Mutations in a minibinder against a Jiangella GntR-family regulator

A glutamine sat at the edge of a hydrophobic patch on the target, a GntR-family DNA-binding transcriptional regulator from Jiangella, and offered a hydrogen-bonding partner to the backbone of a 77-residue minibinder. All structures and outcomes described here came from computation, and no affinity was measured.

Target sequence, possibly one domain of the protein: MVTTDALTESSTLPETVADWIERAIIDGRFPEGARIRELAIAKELEVSRAPVREALRVLAGRGLVRHVPNVGAVSSGMSRQTVREVYGLRALIEADMARAAVPRLGPAEVERMEALLAQVLELSASGEWELMFQTAWRWREILYDASGNRTALEVVRQLRARISSVPHGLRDDPEHVTLNNIFYRQATTAVRNGNAEAVAALVSAFLCQTGDQVLEYFRQRVAGADEPAAGHRPA

Starting binder sequence: SKSKRRKILKLAEELSEVMEDDPAVFYLAKKIVAKRNGSSGSGDKKVKEGLEKVEPPADKNPEAKKIFEKLKKELKK

Modelled complex:
């Protein structure tokens, strides 16, 4: 039993169930359009139906599940098309915000962004990838806040939340981490130089590349259901 | 291979540290990652073209030149 006052840092049972279902969707168990049967999940996880129902409601709020009349809960899936749409839209919106922001950044904002870059690189070197990506997002929020387009930033935050679990497969991927470091280094230099078009182009290219890596991650998980014989995974 | 590609990307990251103002390094890194599936030769060509765009002038940045030569050597293996 969970109350709002009891929720500080621990997962509740519905949150644990939601994470499990989301992972199953990502792993391809529930492709787009597949029914997610409440009673079957409850039986498999050995929980009552109440936390499963609440988990499905949470996932519906995230856009990962939809309720179809007379059918029940259905996976919206993290289909390849949805990933393309989200990252394509983010690339357009975030590049536009970046372009508008660069001429509006003052010395204090630039100094904070340089400090955040140093933290990103330090956290990356120490393998603290969750904190590294959180720190990197603060860098982008400074940039995007300077654009003055609060509506665009709110839309981007909603898009990020919709696919929040997919980046887990990329957060410790050495290729993605390396591209991330190069991006923030070069984007920060372009910010320092006041080059709005360079920052916008780098932001767009980075998001398109990230989307491609998410699609490749998704493809590998589908193929990996048969056993990935040739792949080796570094640490 | 992933091990070779990671080594090459690490060198590209090192290059970005000494060529901060040249965004061509990021685009080279993108092309290296895109090549992961053993290209039909098209990916090799794109990486080679990207590599040429980041080649530092011979007398301008000796540290960048050293890293560039290591990167070029690794790509040929």
């Amino acid at each position: 039993m969970v109350t709002t006052d009891a929720l500080t840092e621990s997962s509740t049972l519905p949150e644990t169930v939601a994470d499990w279902i989301e992972r199953a969707i990502i792993d391809g168990r529930f492709p787009e359009g597949a029914r997610i049967r409440e009673l079957a999940i409850a039986k498999e996880l050995e929980v009552s139906r109440a936390p499963v129902r609440e988990a499905l409601r949470v996932l519906a709020g995230r856009g990962l599940v939809r309720h179809v009349p007379n059918v029940g809960a259905v996976s919206s899936g993290m289909s390849r098309q949805t990933v393309r749409e989200v990252y394509g839209l983010r690339a357009l919106i975030e590049a536009d915000m970046a372009r508008a922001a660069v001429p509006r950044l003052g010395p204090a904002e630039v100094e904070r962004m340089e400090a955040l870059l140093a933290q990103v690189l330090e956290l990356s070197a120490s393998g603290e990838w969750e904190l590294m990506f959180q720190t990197a997002w603060r860098w982008r929020e400074i940039l995007y806040d300077a654009s003055g387009n609060r509506t665009a930033l709110e839309v981007v935050r909603q898009l990020r939340a919709r696919i929040s679990s997919v980046p887990h497969g990329l957060r410790d991927d050495p290729e993605h981490v390396t591209l991330n470091n190069i991006f923030y280094r070069q984007a920060t230099t372009a910010v320092r130089n006041g080059n709005a078009e360079a920052v916008a182009a780098l932001v767009s290219a980075f998001l398109c590349q990230t989307g491609d890596q998410v699609l490749e991650y998704f493809r590998q998980r589908v193929a990996g259901a048969d056993e990935p014989a040739a792949g080796h995974r570094p640490a | 291979s992933k091990s070779k590609r990671r080594k090459i990307l690490k060198l590209a990251e090192e290059l970005s540290e000494v060529m901060e103002d040249d965004p061509a390094v990021f685009y080279l890194a993108k092309k290296i990652v895109a090549k992961r599936n053993g290209s039909s030769g098209s990916g090799d060509k794109k990486v080679k073209e990207g590599l040429e765009k980041v080649e530092p002038p011979a007398d301008k940045n000796p540290e960048a030149k050293k890293i560039f030569e290591k990167l070029k050597k690794e790509l040929k293996k």

The glutamine was Q186, and the patch comprised target residues L179, I182, F183, L202, A205 and F206. The binder's first helix ran along the target from P174 to R185, the following loop passed Q186, and its second helix lay across the patch. Each mutant was made from the best design so far, called the reference, and compared with it. All mutations were in the binder.

E20->P, in the loop, was predicted to improve binding. The glutamate had rested against target R185 and T189. The proline kept the T189 contact, left R185, and its backbone formed a hydrogen bond with target Q186. Because proline restricts backbone rotation, it may have held the loop in a shape suited to that glutamine. This mutant became the reference.

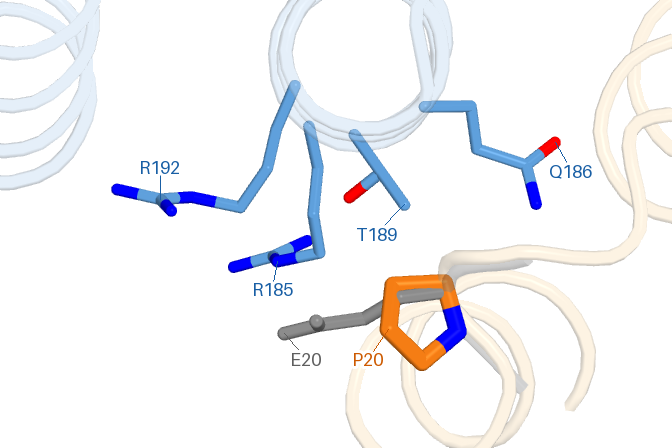
E20->P near target R185, Q186, T189 and R192, with the old side chain gray, the new one orange and target residues blue. Throughout, dashed lines are the polar contacts of just the one model drawn; only those that persist from model to model count as bonds in the text.

With F26->L, in the second helix, computed binding went down sharply. The phenylalanine had spanned the whole hydrophobic patch. Leucine still reached target I182, F183 and L202 and kept the backbone hydrogen bond to Q186, but it lost L179, A205 and F206. A new hydrogen bond from binder K30 to the backbone of target A205 did not compensate. The smaller side chain probably left part of the patch unfilled, and F26 was retained.

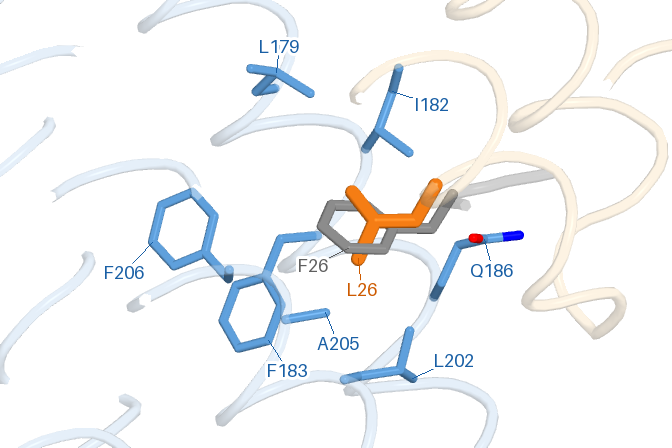
F26->L among target L179, I182, F183, Q186, L202, A205 and F206.

L9->I/A12->M/E13->M, all in the first helix, was predicted to weaken binding. Position 9 exchanged target E175 for P174 while staying on T178, and position 12 still only grazed I182. M13 lay against target T178, N181 and I182 but lacked the glutamate's hydrogen bond to N181. Binder E17 also lost its packing against target R185, although binder R5 gained a salt bridge to D173. The missing hydrogen bond was one plausible cost, but the mutations were not separated, and none was kept.

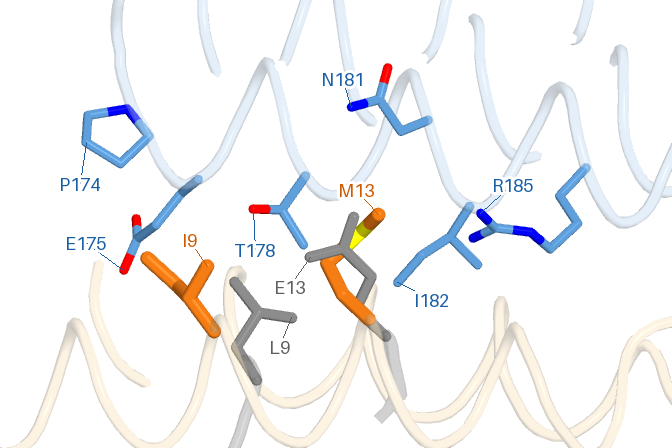
E13->M and L9->I beside target P174, E175, T178, N181, I182 and R185.

R5->N/S16->E/P23->F/Y27->M was predicted to impair binding severely. The mutant could not be placed reliably on the target, so its contacts were unknown. In the reference, R5 had formed a salt bridge with target E175, S16 had touched I182 and hydrogen-bonded to R185, P23 had rested on L202, and Y27 on L202 and A205. Charge pairing and hydrophobic fit were thus altered together, and no single cause could be assigned. The reference stood.

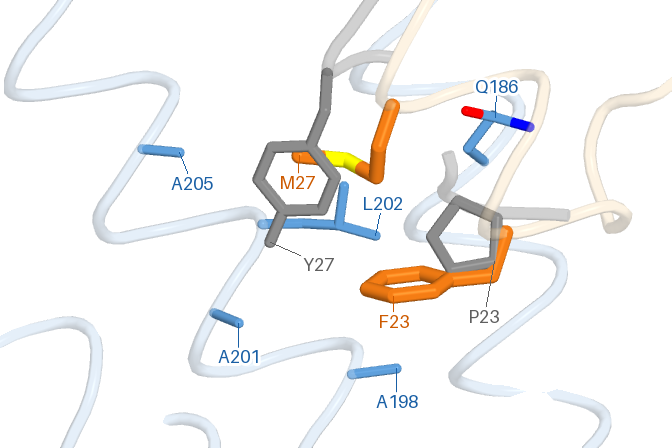
P23->F and Y27->M, laid onto the earlier design's pose, near target Q186, A198, A201, L202 and A205.

Computed binding also fell steeply with F26->L/I32->V/A34->K. L26 again covered only target I182, F183 and L202, and this time lacked the backbone hydrogen bond to Q186. Position 32 had no stable contact with either side chain, while K34 replaced a faint touch on target Q209 with a salt bridge to D212. Since F26->L alone had caused a large predicted loss, it was the likely cause here, and the added ion pair did not rescue the mutant, which was discarded.

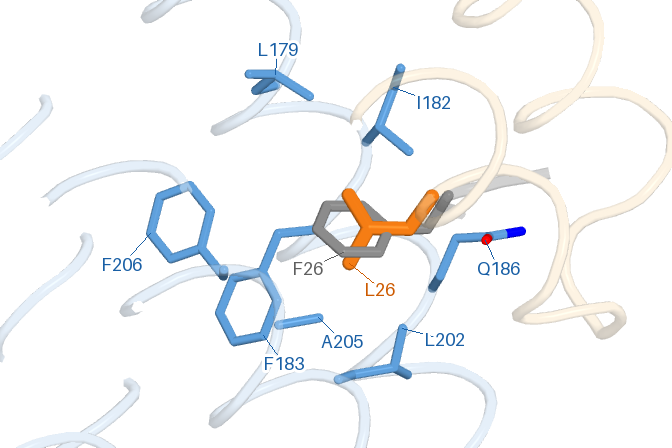
F26->L facing target L179, I182, F183, Q186, L202, A205 and F206.

E13->H/E17->Y/D22->Y was predicted to weaken binding greatly and was not kept. Its position on the target was too uncertain for contacts to be read. In the reference, E13 had hydrogen-bonded to target N181, E17 had formed a salt bridge with R185, and the backbone of D22 had bonded to Q186. Exchanging these acidic residues for bulky rings removed the charge partner of R185 and may have distorted the loop.

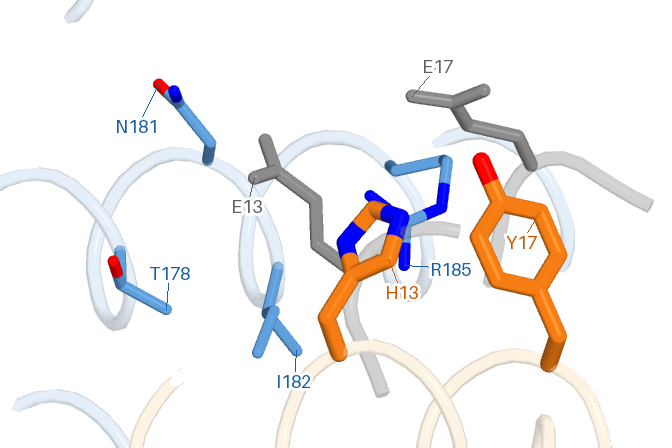
E13->H and E17->Y beside target T178, N181, I182 and R185.

For V25->I/V33->S/N37->Y, in the second helix, computed binding went up. I25 remained peripheral, brushing target I182 as well as Q186. V33 had leaned on target Q213, whereas S33 formed hydrogen bonds with E175 and Q209. Y37 kept the asparagine's contact with target E216 and extended it to D212. A small hydroxyl group plausibly suited these polar surroundings better than valine, and the ring offered more contact surface, though no mutation could be credited alone. All three entered the reference.

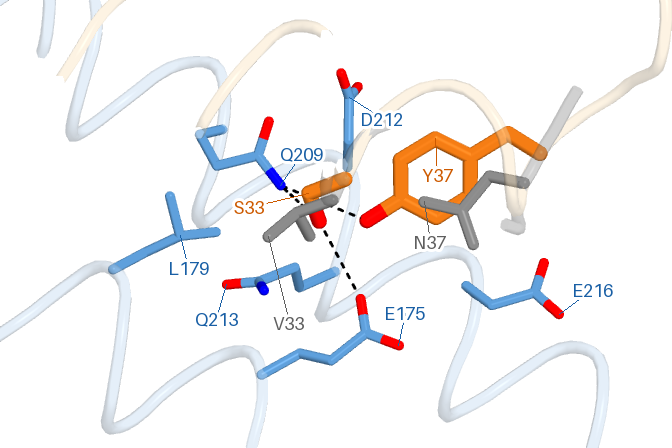
V33->S and N37->Y near target E175, L179, Q209, D212, Q213 and E216.

R5->N/E13->Q/D21->S was predicted to impair binding strongly. N5 only just reached target E175, with which the arginine had packed and formed a salt bridge, and binder R6 lost its contact with P174. Q13 preserved the hydrogen bond to target N181 and the contacts with T178 and I182, though it no longer packed against N181. Position 21 stayed marginal, near target T189 and N193. The clearest change was a looser start to the first helix, but the removal of two negative charges may also have mattered. The reference was unchanged.

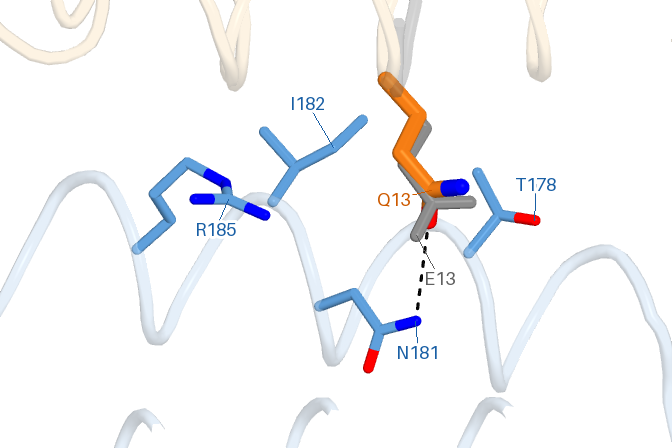
E13->Q beside target T178, N181, I182 and R185.

F26->I brought a large drop in computed binding. Isoleucine held target L179, I182, F183 and L202, and the backbone bond to Q186, but missed A205 and F206. Binder S33 lost its hydrogen bond to target E175, while binder L9 gained a contact with T178. Both leucine and isoleucine had now failed to reach A205 and F206, which suggested that the patch required the length and flat surface of a ring in addition to hydrophobicity. F26 stayed.

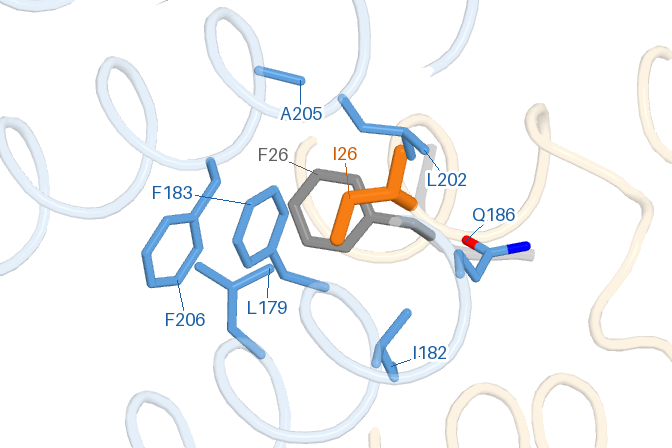
F26->I among target L179, I182, F183, Q186, L202, A205 and F206.

L9->F/P23->A/F26->Y/Y37->F was predicted to weaken binding drastically and was dropped. No dependable bound arrangement emerged. The original residues had engaged target E175 (L9), L202 (P23), the hydrophobic patch (F26), and D212 and E216 (Y37). Tyrosine at position 26 would have brought a hydroxyl into nonpolar surroundings, but its effect could not be distinguished from changes spread across the interface.

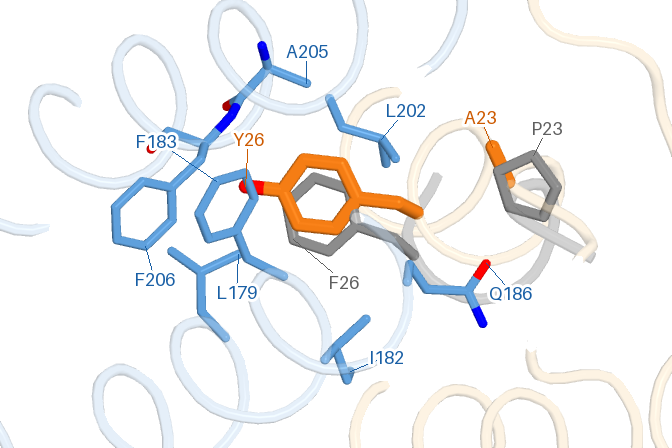
F26->Y and P23->A near target L179, I182, F183, Q186, L202, A205 and F206.

Computed binding went down with R5->D. The arginine had lain against target E175 and paired with its charge, whereas the aspartate made no lasting contact. A short acidic side chain could provide neither the reach nor the opposite charge. This single mutation supported a contribution from R5, which was retained, and was consistent with both earlier mutants carrying N5.

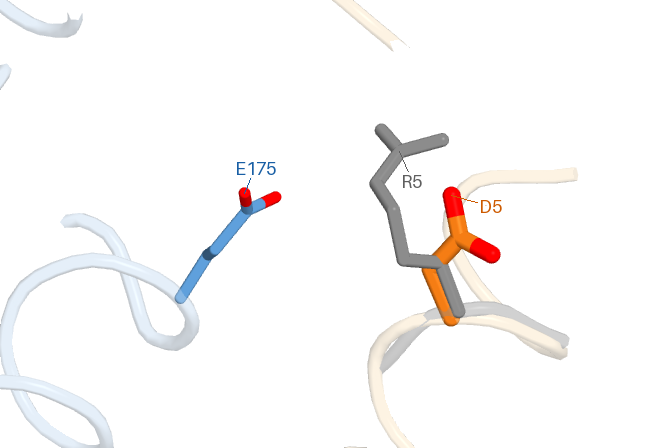
R5->D opposite target E175.

A12->L/D22->E/F26->Y/A29->D was predicted to impair binding heavily. L12 only skimmed target I182, as alanine had, and E22 maintained the backbone bond to Q186. Y26 touched the same hydrophobic residues as phenylalanine but lost its own backbone bond to Q186. D29 pressed against target L179, which alanine had scarcely reached. Binder R5 also lost its packing on target E175, and binder K30 on A205. Placing a hydroxyl and a carboxylate against nonpolar surface probably carried a desolvation cost, although neither was tested alone. The mutant was set aside.

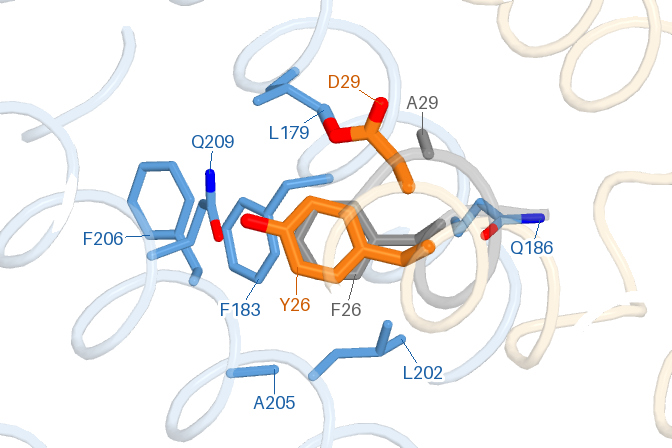
F26->Y and A29->D near target L179, F183, Q186, L202, A205, F206 and Q209.

With L9->K/K10->E/F26->L, computed binding went far down, and the reference stood. The model gave no trustworthy placement for this mutant. Previously, L9 had rested on target E175 and K10 had made only glancing contact with T178. The earlier result for F26->L alone could account for a large loss, leaving the effect of the two charge changes unresolved.

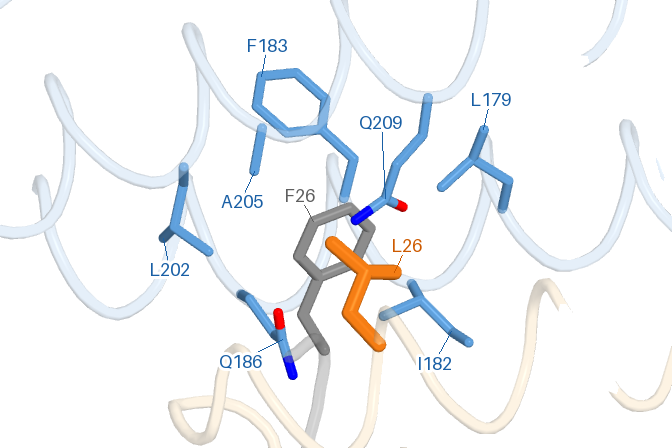
F26->L near target L179, I182, F183, Q186, L202, A205 and Q209.

A12->I was predicted to weaken binding. Like alanine, isoleucine made only faint contact with target I182. Elsewhere, binder I25 settled against target Q186, but binder R5 lost its packing on E175 and binder S33 its hydrogen bond to that residue. The contacts at position 12 did not explain the result, though the extra bulk may have shifted the binder's helices. Methionine and leucine had likewise added no contact here, and A12 was retained.

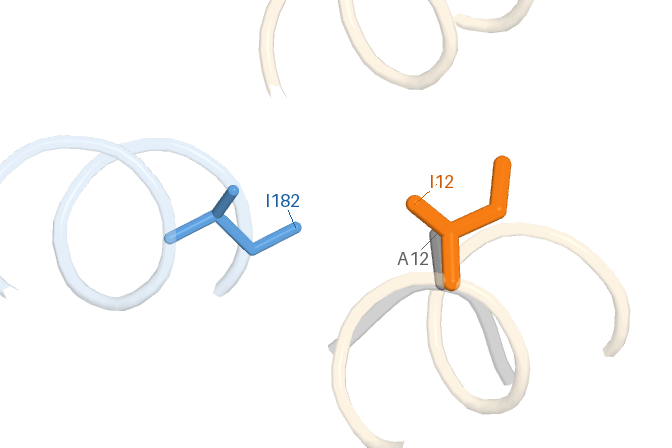
A12->I beside target I182.

K2->D/R6->Q/K30->I/P57->N was predicted to strengthen binding. R6 had simply rested on target P174. Q6 packed against both P174 and E175, hydrogen-bonded to their backbone, and formed a further hydrogen bond with T178. I30 kept the lysine's contacts with target A205 and Q209 using an uncharged side chain, and position 57, in the third helix, still had no stable contact. D2 replaced a slight touch on target E175 with a nearby like charge, which would normally be unfavorable. The Q6 hydrogen bonds were the most plausible source of the gain, although this was not isolated. All four mutations were carried forward.

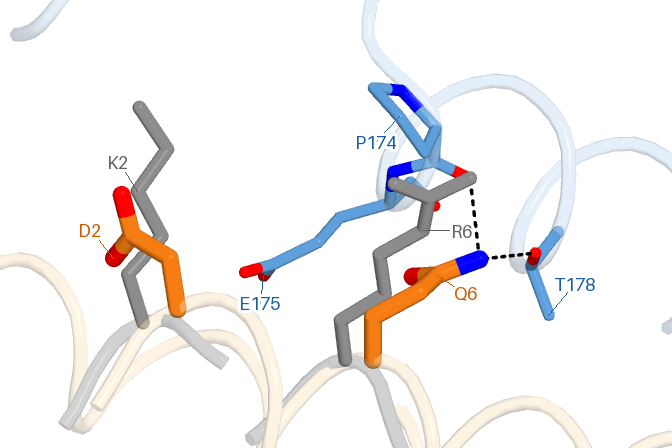
R6->Q and K2->D near target P174, E175 and T178.

The best design overall therefore carried K2->D/R6->Q/E20->P/V25->I/K30->I/V33->S/N37->Y/P57->N. Its interface was modelled with confidence, and its predicted binding was far stronger than that of the starting design. In this model, binder R36 also formed a salt bridge with target D173, while S33 bonded only to E175 and Y37 rested only on E216.

Final binder sequence: SDSKRQKILKLAEELSEVMPDDPAIFYLAIKISAKRYGSSGSGDKKVKEGLEKVEPNADKNPEAKKIFEKLKKELKK

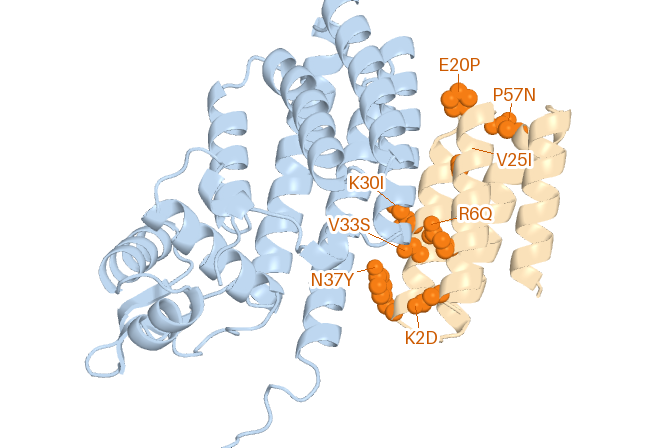
The whole final complex, with the target pale blue, the binder pale orange and side chains that differ from the start shown as orange spheres.

Above all, the predictions favored phenylalanine at binder position 26, spanning the target's hydrophobic patch out to A205 and F206, with P23, Y27 and I30 around it. They also favored a loop that presented its backbone to target Q186, with proline at position 20, and a long basic side chain at position 5 to pair with target E175. On less direct evidence, they favored neutral hydrogen-bonding residues at positions 6 and 33 near E175, tyrosine at position 37 against E216, and glutamates at positions 13 and 17 facing N181 and R185. They disfavored leucine or isoleucine at position 26, aspartate at position 5, added bulk at position 12 and, from combined mutants only, polar groups directed into the hydrophobic patch.